# Antibody variants against the KilA-N domain of phage P1

The target is the KilA-N domain of protein kilA from Escherichia phage P1: STTLPVICGVEITTDRAGRYNLNALHRASGLGAHKAPAQWLRTLSAKQLIEELEKETMQNCIVSFEGRGGGTFAHELLAVEYAGWISPAFRLKVNQTFIDY

The starting antibody Fv: VH: EVQLLESGGGLVQPGGSLRLSCAASGFTLRDYELSWVRQAPGKGLEWVSSILIILDATYYADSVKGRFTISRDNSKNTLYLQMNSLRAEDTAVYYCARGDVVRGLHKPPDPVWGQGTTVTVSS VL: QAVLTQPASLSASPGASASLTCTLRSGLSVGNYIIYWYQQKPGSPPQYLLRYKSDSVKQQGSGVPSRFSGSKDASANAGILLISGLQSEDEADYYCMIDGPYSEVFGGGTKLTVL

The predicted pose of the binder on its target:
Amino acid sequence: STTLPVICGVEITTDRAGRYNLNALHRASGLGAHKAPAQWLRTLSAKQLIEELEKETMQNCIVSFEGRGGGTFAHELLAVEYAGWISPAFRLKVNQTFIDY
Amino acid sequence: EVQLLESGGGLVQPGGSLRLSCAASGFTLRDYELSWVRQAPGKGLEWVSSILIILDATYYADSVKGRFTISRDNSKNTLYLQMNSLRAEDTAVYYCARGDVVRGLHKPPDPVWGQGTTVTVSS
Amino acid sequence: QAVLTQPASLSASPGASASLTCTLRSGLSVGNYIIYWYQQKPGSPPQYLLRYKSDSVKQQGSGVPSRFSGSKDASANAGILLISGLQSEDEADYYCMIDGPYSEVFGGGTKLTVL
């Protein structure tokens, strides 16, 4: 396929390593700043998951940069976990989109 | 036994076109991120383009956007770079490279590079 | 400012150590990146040496001698390739690279001369 997943009208872009734009997921959720990626990344469970994933894959699993086109990009498994942290309803939408994909 | 072999280089006039090929053996090309990296004579390495595992998403250096197109044919296990509107500054050795990005919980393999193919753009 | 800066050249004696630096521009933090290192000898393609993010997230290339190692100097915002026990065959160009969200970014390379 030549298209990116679209969730609630928002195209979920990737970086060149295939990491998903968490800021796009946040926009798709429609929720406020309390559910922004930075808030999730501060949680102990997110930090533990990132550490474990990096040990297993030897890849940089979260990349953030500032400026035009910036944002936080996450390994696909982390993107699914972030969606789940946002809300159960959003988790189901994201999971269904990835299953259909 | 993993190998990448580039071909299709040559001498071309400014404004011309070439298509580079990169034949992969020892691995299934579909499963990896793939890139073209070039090196002008006496100069350093410059990333040109990548094609990703997911969606065959493509990325290009600003210097080649709109002129170059990366693609792959998984049935032939071959990566391509279509180069149009060539300029003298495109003169370089072009390397094909397999990246270390893989899906899921798998350890990535080492990055692998081909031997390169030379493109010379001159009148 | 270039994204990655490497000194153009470095000389060291056989048997000594060489410390090759790869400095990220301001606005980027070296702690957030895996630094890849490549060796290139004249007439040959680049060869992967190693990647390093931290002591727990690093990987040595197959067949690459243990005298090649990676580290970081956070105060200098730099990745470091250390080559100990220098041998004449270590004379080569060395490139660092980071994998950004929209591009691979290479340093300008360091020519290592073993005297």
């Amino acid at each position: 396929s030549t298209t990116l997943p679209v969730i609630c009208g928002v195209e979920i872009t990737t970086d060149r390593a295939g990491r998903y734009n968490l800021n796009a997921l946040h926009r798709a959720s429609g929720l406020g700043a309390h559910k922004a990626p930075a808030q999730w990344l501060r949680t102990l469970s997110a930090k533990q998951l990132i550490e474990e994933l990096e040990k297993e894959t030897m890849q940089n699993c979260i990349v953030s940069f500032e400026g035009r086109g910036g944002g936080t990009f996450a390994h696909e498994l982390l993107a699914v976990e972030y969606a789940g942290w946002i809300s159960p309803a959003f988790r189901l939408k994201v999971n269904q989109t990835f299953i259909d994909y | 036994e993993v190998q990448l072999l580039e071909s299709g280089g040559g001498l071309v006039q400014p404004g011309g076109s070439l298509r580079l090929s990169c034949a992969a053996s020892g691995f299934t090309l579909r499963d990896y991120e793939l890139s073209w990296v070039r090196q002008a004579p006496g100069k350093g390495l410059e990333w040109v383009s990548s094609i990703l595992i997911i969606l065959d998403a493509t990325y290009y250096a600003d210097s080649v956007k709109g002129r170059f197109t990366i693609s792959r044919d998984n049935s032939k296990n071959t990566l391509y770079l279509q180069m149009n509107s060539l300029r003298a500054e495109d003169t370089a050795v072009y390397y094909c490279a397999r990246g270390d990005v893989v899906r899921g919980l798998h350890k990535p393999p080492d990055p692998v590079w081909g031997q390169g193919t030379t493109v010379t753009v001159s009148s | 400012q270039a994204v990655l800066t490497q000194p153009a050249s470095l000389s060291a004696s056989p048997g000594a150590s060489a410390s090759l630096t790869c400095t990220l521009r301001s606005g980027l933090s070296v702690g957030n990146y895996i630094i890849y290192w490549y060796q290139q000898k004249p007439g040959s393609p680049p060869q992967y040496l190693l990647r390093y993010k931290s002591d727990s997230v690093k990987q040595q290339g197959s067949g690459v001698p243990s005298r090649f190692s990676g580290s970081k100097d956070a105060s200098a915002n730099a990745g470091i390739l250390l080559i100990s026990g220098l041998q004449s065959e270590d004379e080569a160009d060395y490139y660092c690279m980071i994998d950004g969200p929209y591009s691979e970014v290479f340093g300008g390379g360091t020519k290592l001369t073993v005297l």

The site includes a loop around R16, a stretch from E54 to N60, strand residue F65, and helix residues E76 and L77. Target residues have no prefix, while H: and L: mark the antibody's heavy and light chains, each numbered sequentially. All structures and binding effects described here are computed predictions rather than measurements.

## E to L at position H:33

In the first heavy-chain binding loop, H:E33 forms a salt bridge with R16. Leucine here is strongly favored by the calculation and is carried forward.

H:L33 rests against R16, and backbone hydrogen bonds appear from H:V101 to Q59 and from H:V102 to A17. Since R16 already pairs with L:D99 and L:E104, a nonpolar neighbor may suit it better than another acid that must shed water.

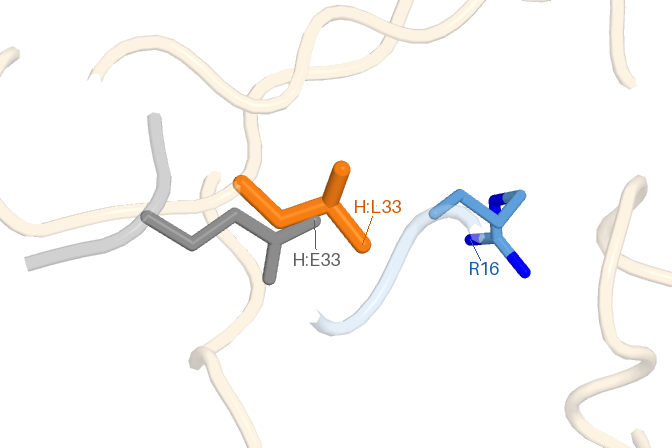
E to L at position H:33 is shown beside R16, with the old side chain gray, the new one orange and the target blue. Only one of the repeated predictions is pictured each time, with dashes for its possible hydrogen bonds; the text goes by what most predictions agree on, which may be fewer bonds.

## Y to W at H:59, V to Y at H:102, Y to R at L:33

H:Y59 hydrogen-bonds to the backbone of T14 and D15, and L:Y33 to that of S64. H:V102 nestles among A17, R19, Q59 and H75. Compared with the best design so far, this variant is expected to hurt binding.

H:W59 and L:R33 touch the target without those hydrogen bonds, and H:Y102 trades H75 for N60. Losing the original tyrosine hydroxyls is a plausible cost.

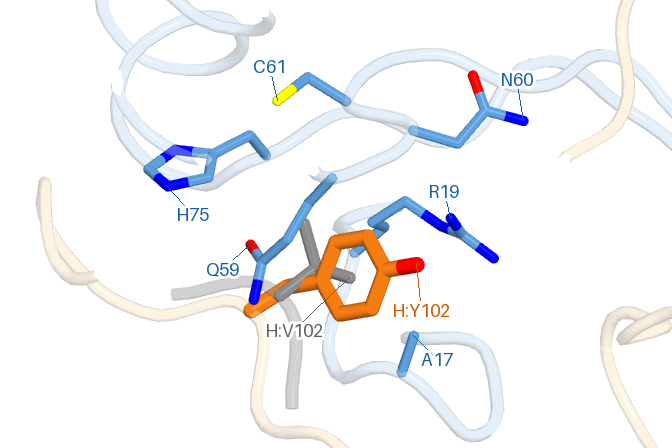
V to Y at position H:102 is shown with A17, R19, Q59, N60 and H75.

## L to R at H:55, V to I at H:101, H to T at H:106

H:L55 lies against L4 and T14, H:V101 bonds to Q59 through its backbone, and H:H106 grazes T57. The calculation strongly disfavors the combination.

H:R55 exchanges its packing for a hydrogen bond to Y20, while the other edited positions change little. H:V102 also loses its bond to A17. Placing a charge at a nonpolar patch may be the main problem.

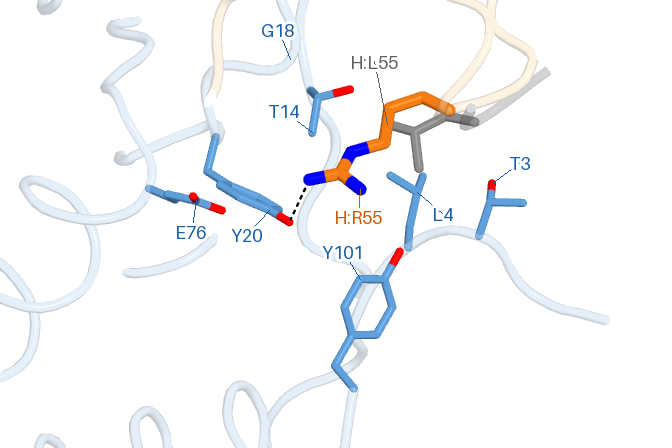
L to R at position H:55 is shown with L4, T14 and Y20.

## D to L at H:100, G to Y at H:104, P to T at H:108

In the third heavy-chain loop, H:D100 skims A17 and Q59, the H:G104 backbone bonds to H75 and E76, and H:P108 leans on Q59. These edits are disfavored by the calculation.

H:T108 gains hydrogen bonds to T57 and Q59, but H:Y104 lacks the bond to E76, and H:V102 loses its bond to A17. The bulkier residues may shift the loop.

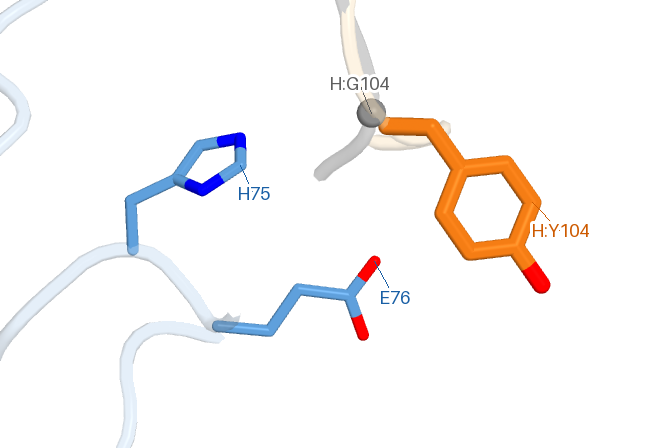
G to Y at position H:104 is shown with H75 and E76.

## R to H at H:103, P to Y at L:101, E to Y at L:104

Salt bridges join H:R103 to E76 and L:E104 to R16, while L:P101 sits against D15, V63, F65 and F73. The replacements are expected to hurt binding greatly.

Both salt bridges disappear, although H:H103 hydrogen-bonds to E76 and L:Y101 reaches G69. Neutral contacts probably compensate poorly for the lost charge pairing.

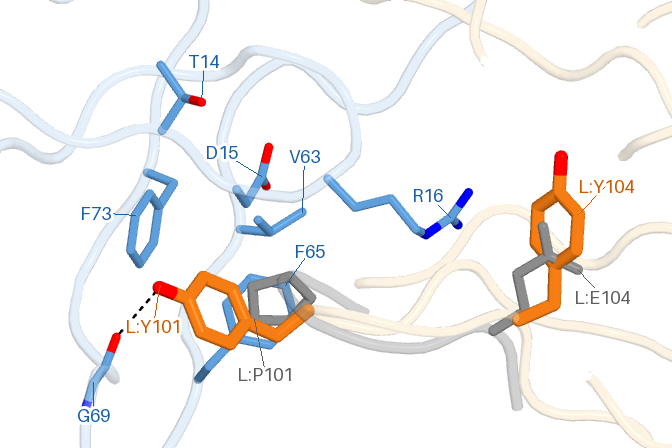
P to Y at L:101 and E to Y at L:104 are shown with R16, F65, G69 and F73.

## K to N at L:53, S to D at L:56, S to K at L:103

L:K53 pairs with E54, L:S56 touches K55, and the L:S103 backbone bonds to R16. This variant is slightly disfavored by the calculation.

L:N53 hydrogen-bonds to N60 instead, and the other two positions keep their contacts. New hydrogen bonds elsewhere may partly offset the missing salt bridge.

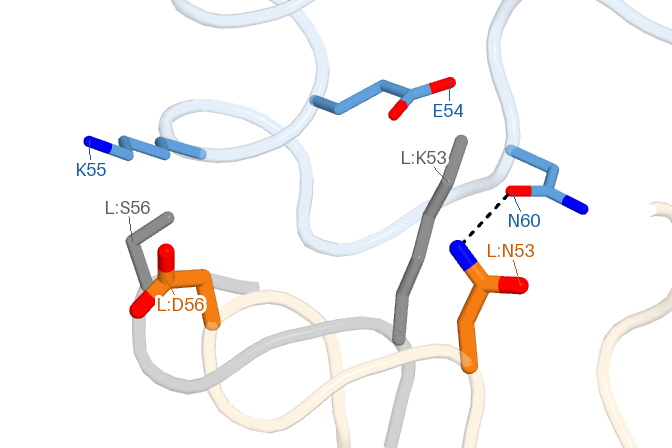
K to N at L:53 and S to D at L:56 are shown with E54, K55 and N60.

## L to V at H:33, D to E at L:99, G to L at L:100

All three residues meet R16: H:L33 by packing, L:G100 through its backbone, and L:D99 by a salt bridge, which it also makes with R19. Together the edits are expected to help, and all are carried forward.

H:V33 and L:E99 preserve their predecessors' contacts, while L:L100 gives up the R16 bond and lies against F65. Covering this aromatic ring may supply the gain, though no edit is tested alone.

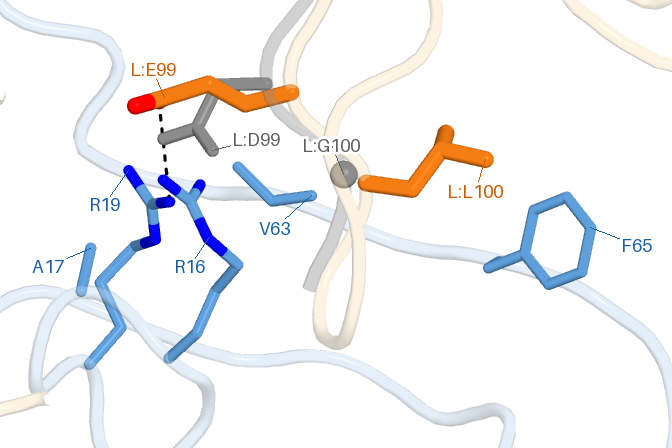
D to E at L:99 and G to L at L:100 are shown with R16, R19 and F65.

## V to I at H:101, K to P at H:107, N to D at L:32

The backbones of H:V101 and L:N32 bond to Q59 and N60, respectively, and H:K107 lies along T57 and M58. Predicted binding is about unchanged, so the edits are not kept.

Both backbone bonds survive, which may explain the tolerance. H:P107 only brushes the target, but H:D62 gains a salt bridge with R68.

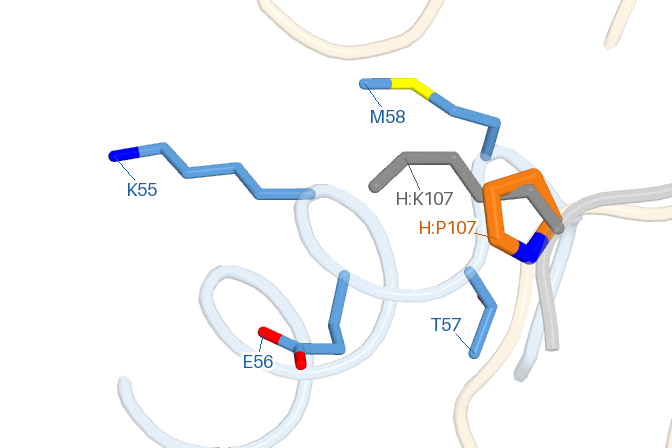
K to P at position H:107 is shown with E56, T57 and M58.

## V to I at H:101, L to N at L:28, N to G at L:32

L:L28 has no consistent target contact, while H:V101 and L:N32 use their backbones. The calculation places this variant about level with the best design so far, which stays.

L:N28 now touches F65. Even glycine at L:32 keeps the N60 bond, suggesting that the side chain there matters little.

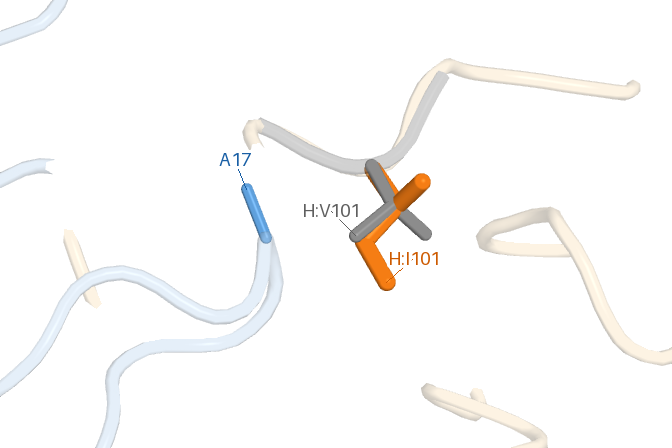
V to I at position H:101 is shown with A17.

## K to Q at position H:107

H:K107 rests on T57 and M58 at the end of a target helix. Glutamine is expected neither to help nor to hurt, and is not adopted.

H:Q107 retains that packing and bonds to the E56 backbone, while H:V101 loses its Q59 bond. The positive charge appears dispensable.

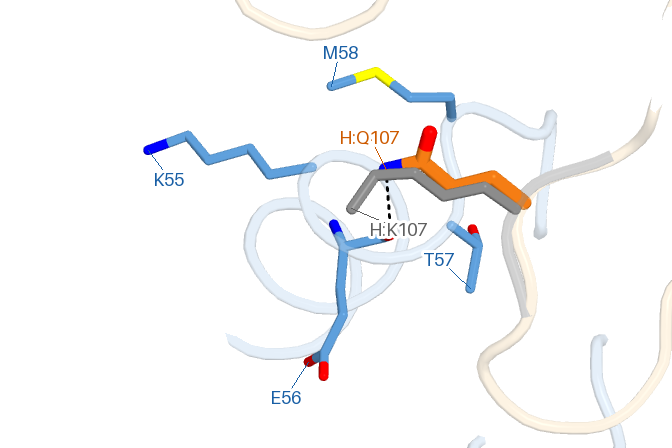
K to Q at position H:107 is shown with E56, T57 and M58.

## S to D at position L:103

In the best design so far, L:S103 makes only glancing contact with R16. The calculation is indifferent to the edit, and serine stays.

L:D103 is equally peripheral and forms no salt bridge. Merely placing an acid near an arginine seems insufficient.

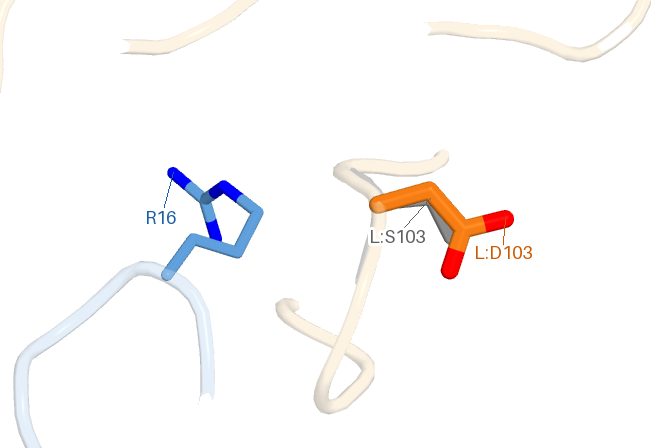
S to D at position L:103 is shown with R16.

## V to I at H:101, P to A at H:108, L to N at L:28

H:V101 and H:P108 both contact Q59, whereas L:L28 lacks a steady partner. Predicted binding stays about the same, and the variant is set aside.

Alanine has the backbone NH that proline lacks, and H:A108 bonds to the T57 backbone. L:N28 reaches F65 and E66. These gains may be balanced by H:K107 losing its packing on T57 and M58.

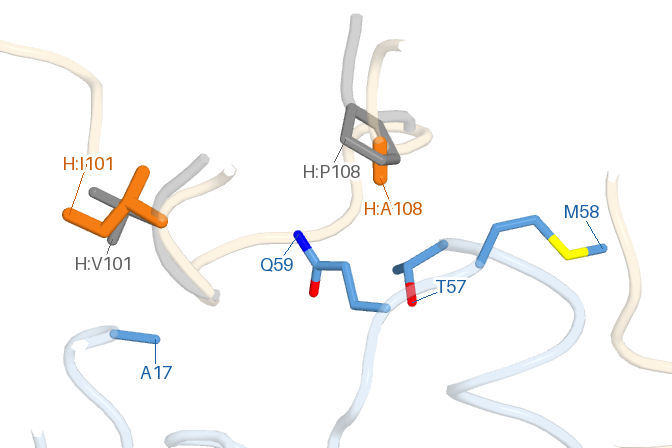
P to A at H:108 and V to I at H:101 are shown with A17, T57, M58 and Q59.

## P to A at H:108, L to N at L:28, R to I at L:51

The edits to H:P108, beside Q59, and the unengaged L:L28 return with one to framework residue L:R51, which scarcely reaches M58. The calculation slightly favors this set, and all three edits are carried forward.

H:A108 bonds to T57 while still touching Q59, L:I51 settles against M58, and L:N28 makes no steady contact. A nonpolar partner for methionine may explain the small gain, but the preceding variant also differs at H:101, so the cause is not isolated.

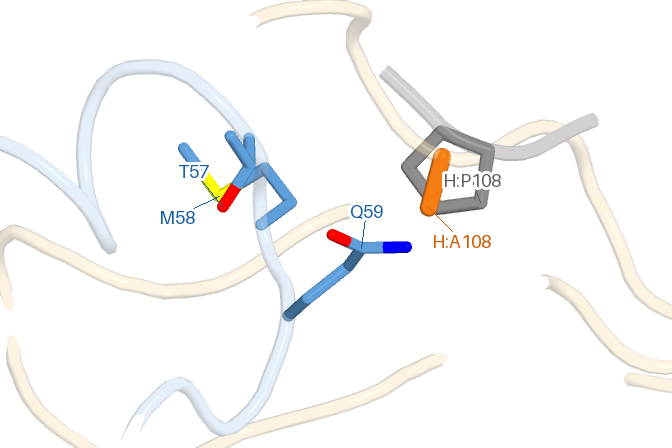
P to A at position H:108 is shown with T57, M58 and Q59.

## Y to I at L:33, K to Y at L:53, E to W at L:99

L:Y33 bonds to the S64 backbone, L:K53 pairs with E54, and L:E99 bridges R16 and R19. This variant is expected to hurt binding severely.

Packing replaces those polar links: L:I33 meets F65, L:Y53 meets N60, and L:W99 meets R16 and A17. Depriving the arginines of their shared acid is probably costly, although the other edits may contribute.

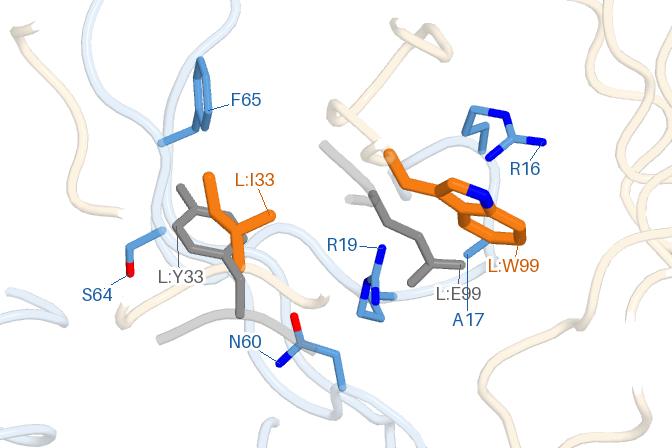
E to W at L:99 and Y to I at L:33 are shown with R16, R19, S64 and F65.

## The resulting design

The best design overall carries E to V at H:33, P to A at H:108, L to N at L:28, R to I at L:51, D to E at L:99 and G to L at L:100. It is strongly favored over the start by the calculation, and its interface is predicted with confidence.

Its sequence: VH: EVQLLESGGGLVQPGGSLRLSCAASGFTLRDYVLSWVRQAPGKGLEWVSSILIILDATYYADSVKGRFTISRDNSKNTLYLQMNSLRAEDTAVYYCARGDVVRGLHKAPDPVWGQGTTVTVSS VL: QAVLTQPASLSASPGASASLTCTLRSGNSVGNYIIYWYQQKPGSPPQYLLIYKSDSVKQQGSGVPSRFSGSKDASANAGILLISGLQSEDEADYYCMIELPYSEVFGGGTKLTVL

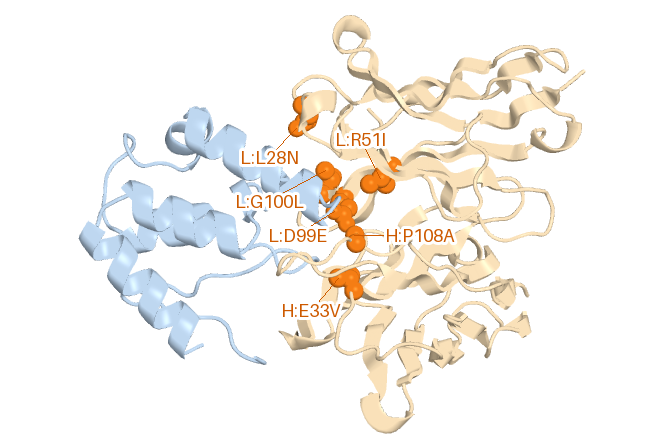
The final complex shows the target in pale blue and the antibody in pale orange, with side chains that differ from the start as orange spheres.

## What this target wants from a binder

Around R16, the predictions favor acids at L:99 and L:104, with the former also reaching R19, and an aliphatic side chain at H:33. Replacing the acid at H:33 has the clearest support, because that edit is made alone.

Evidence from grouped edits is less direct. It favors nonpolar side chains at L:100 and L:101 against F65, at H:55 against L4 and, tentatively, at L:51 against M58. It also supports tyrosines at H:59 and L:33 for bonding to the target backbone, lysine at L:53 opposite E54, and arginine at H:103. Compact residues at H:102, H:104 and H:108 suit a loop that binds largely through its backbone.

The predictions disfavor variants that trade salt bridges for aromatic bulk, put a charge at H:55, or crowd the third heavy-chain loop with tyrosine. The edits tried at H:107, L:32 and L:103 offer no expected gain.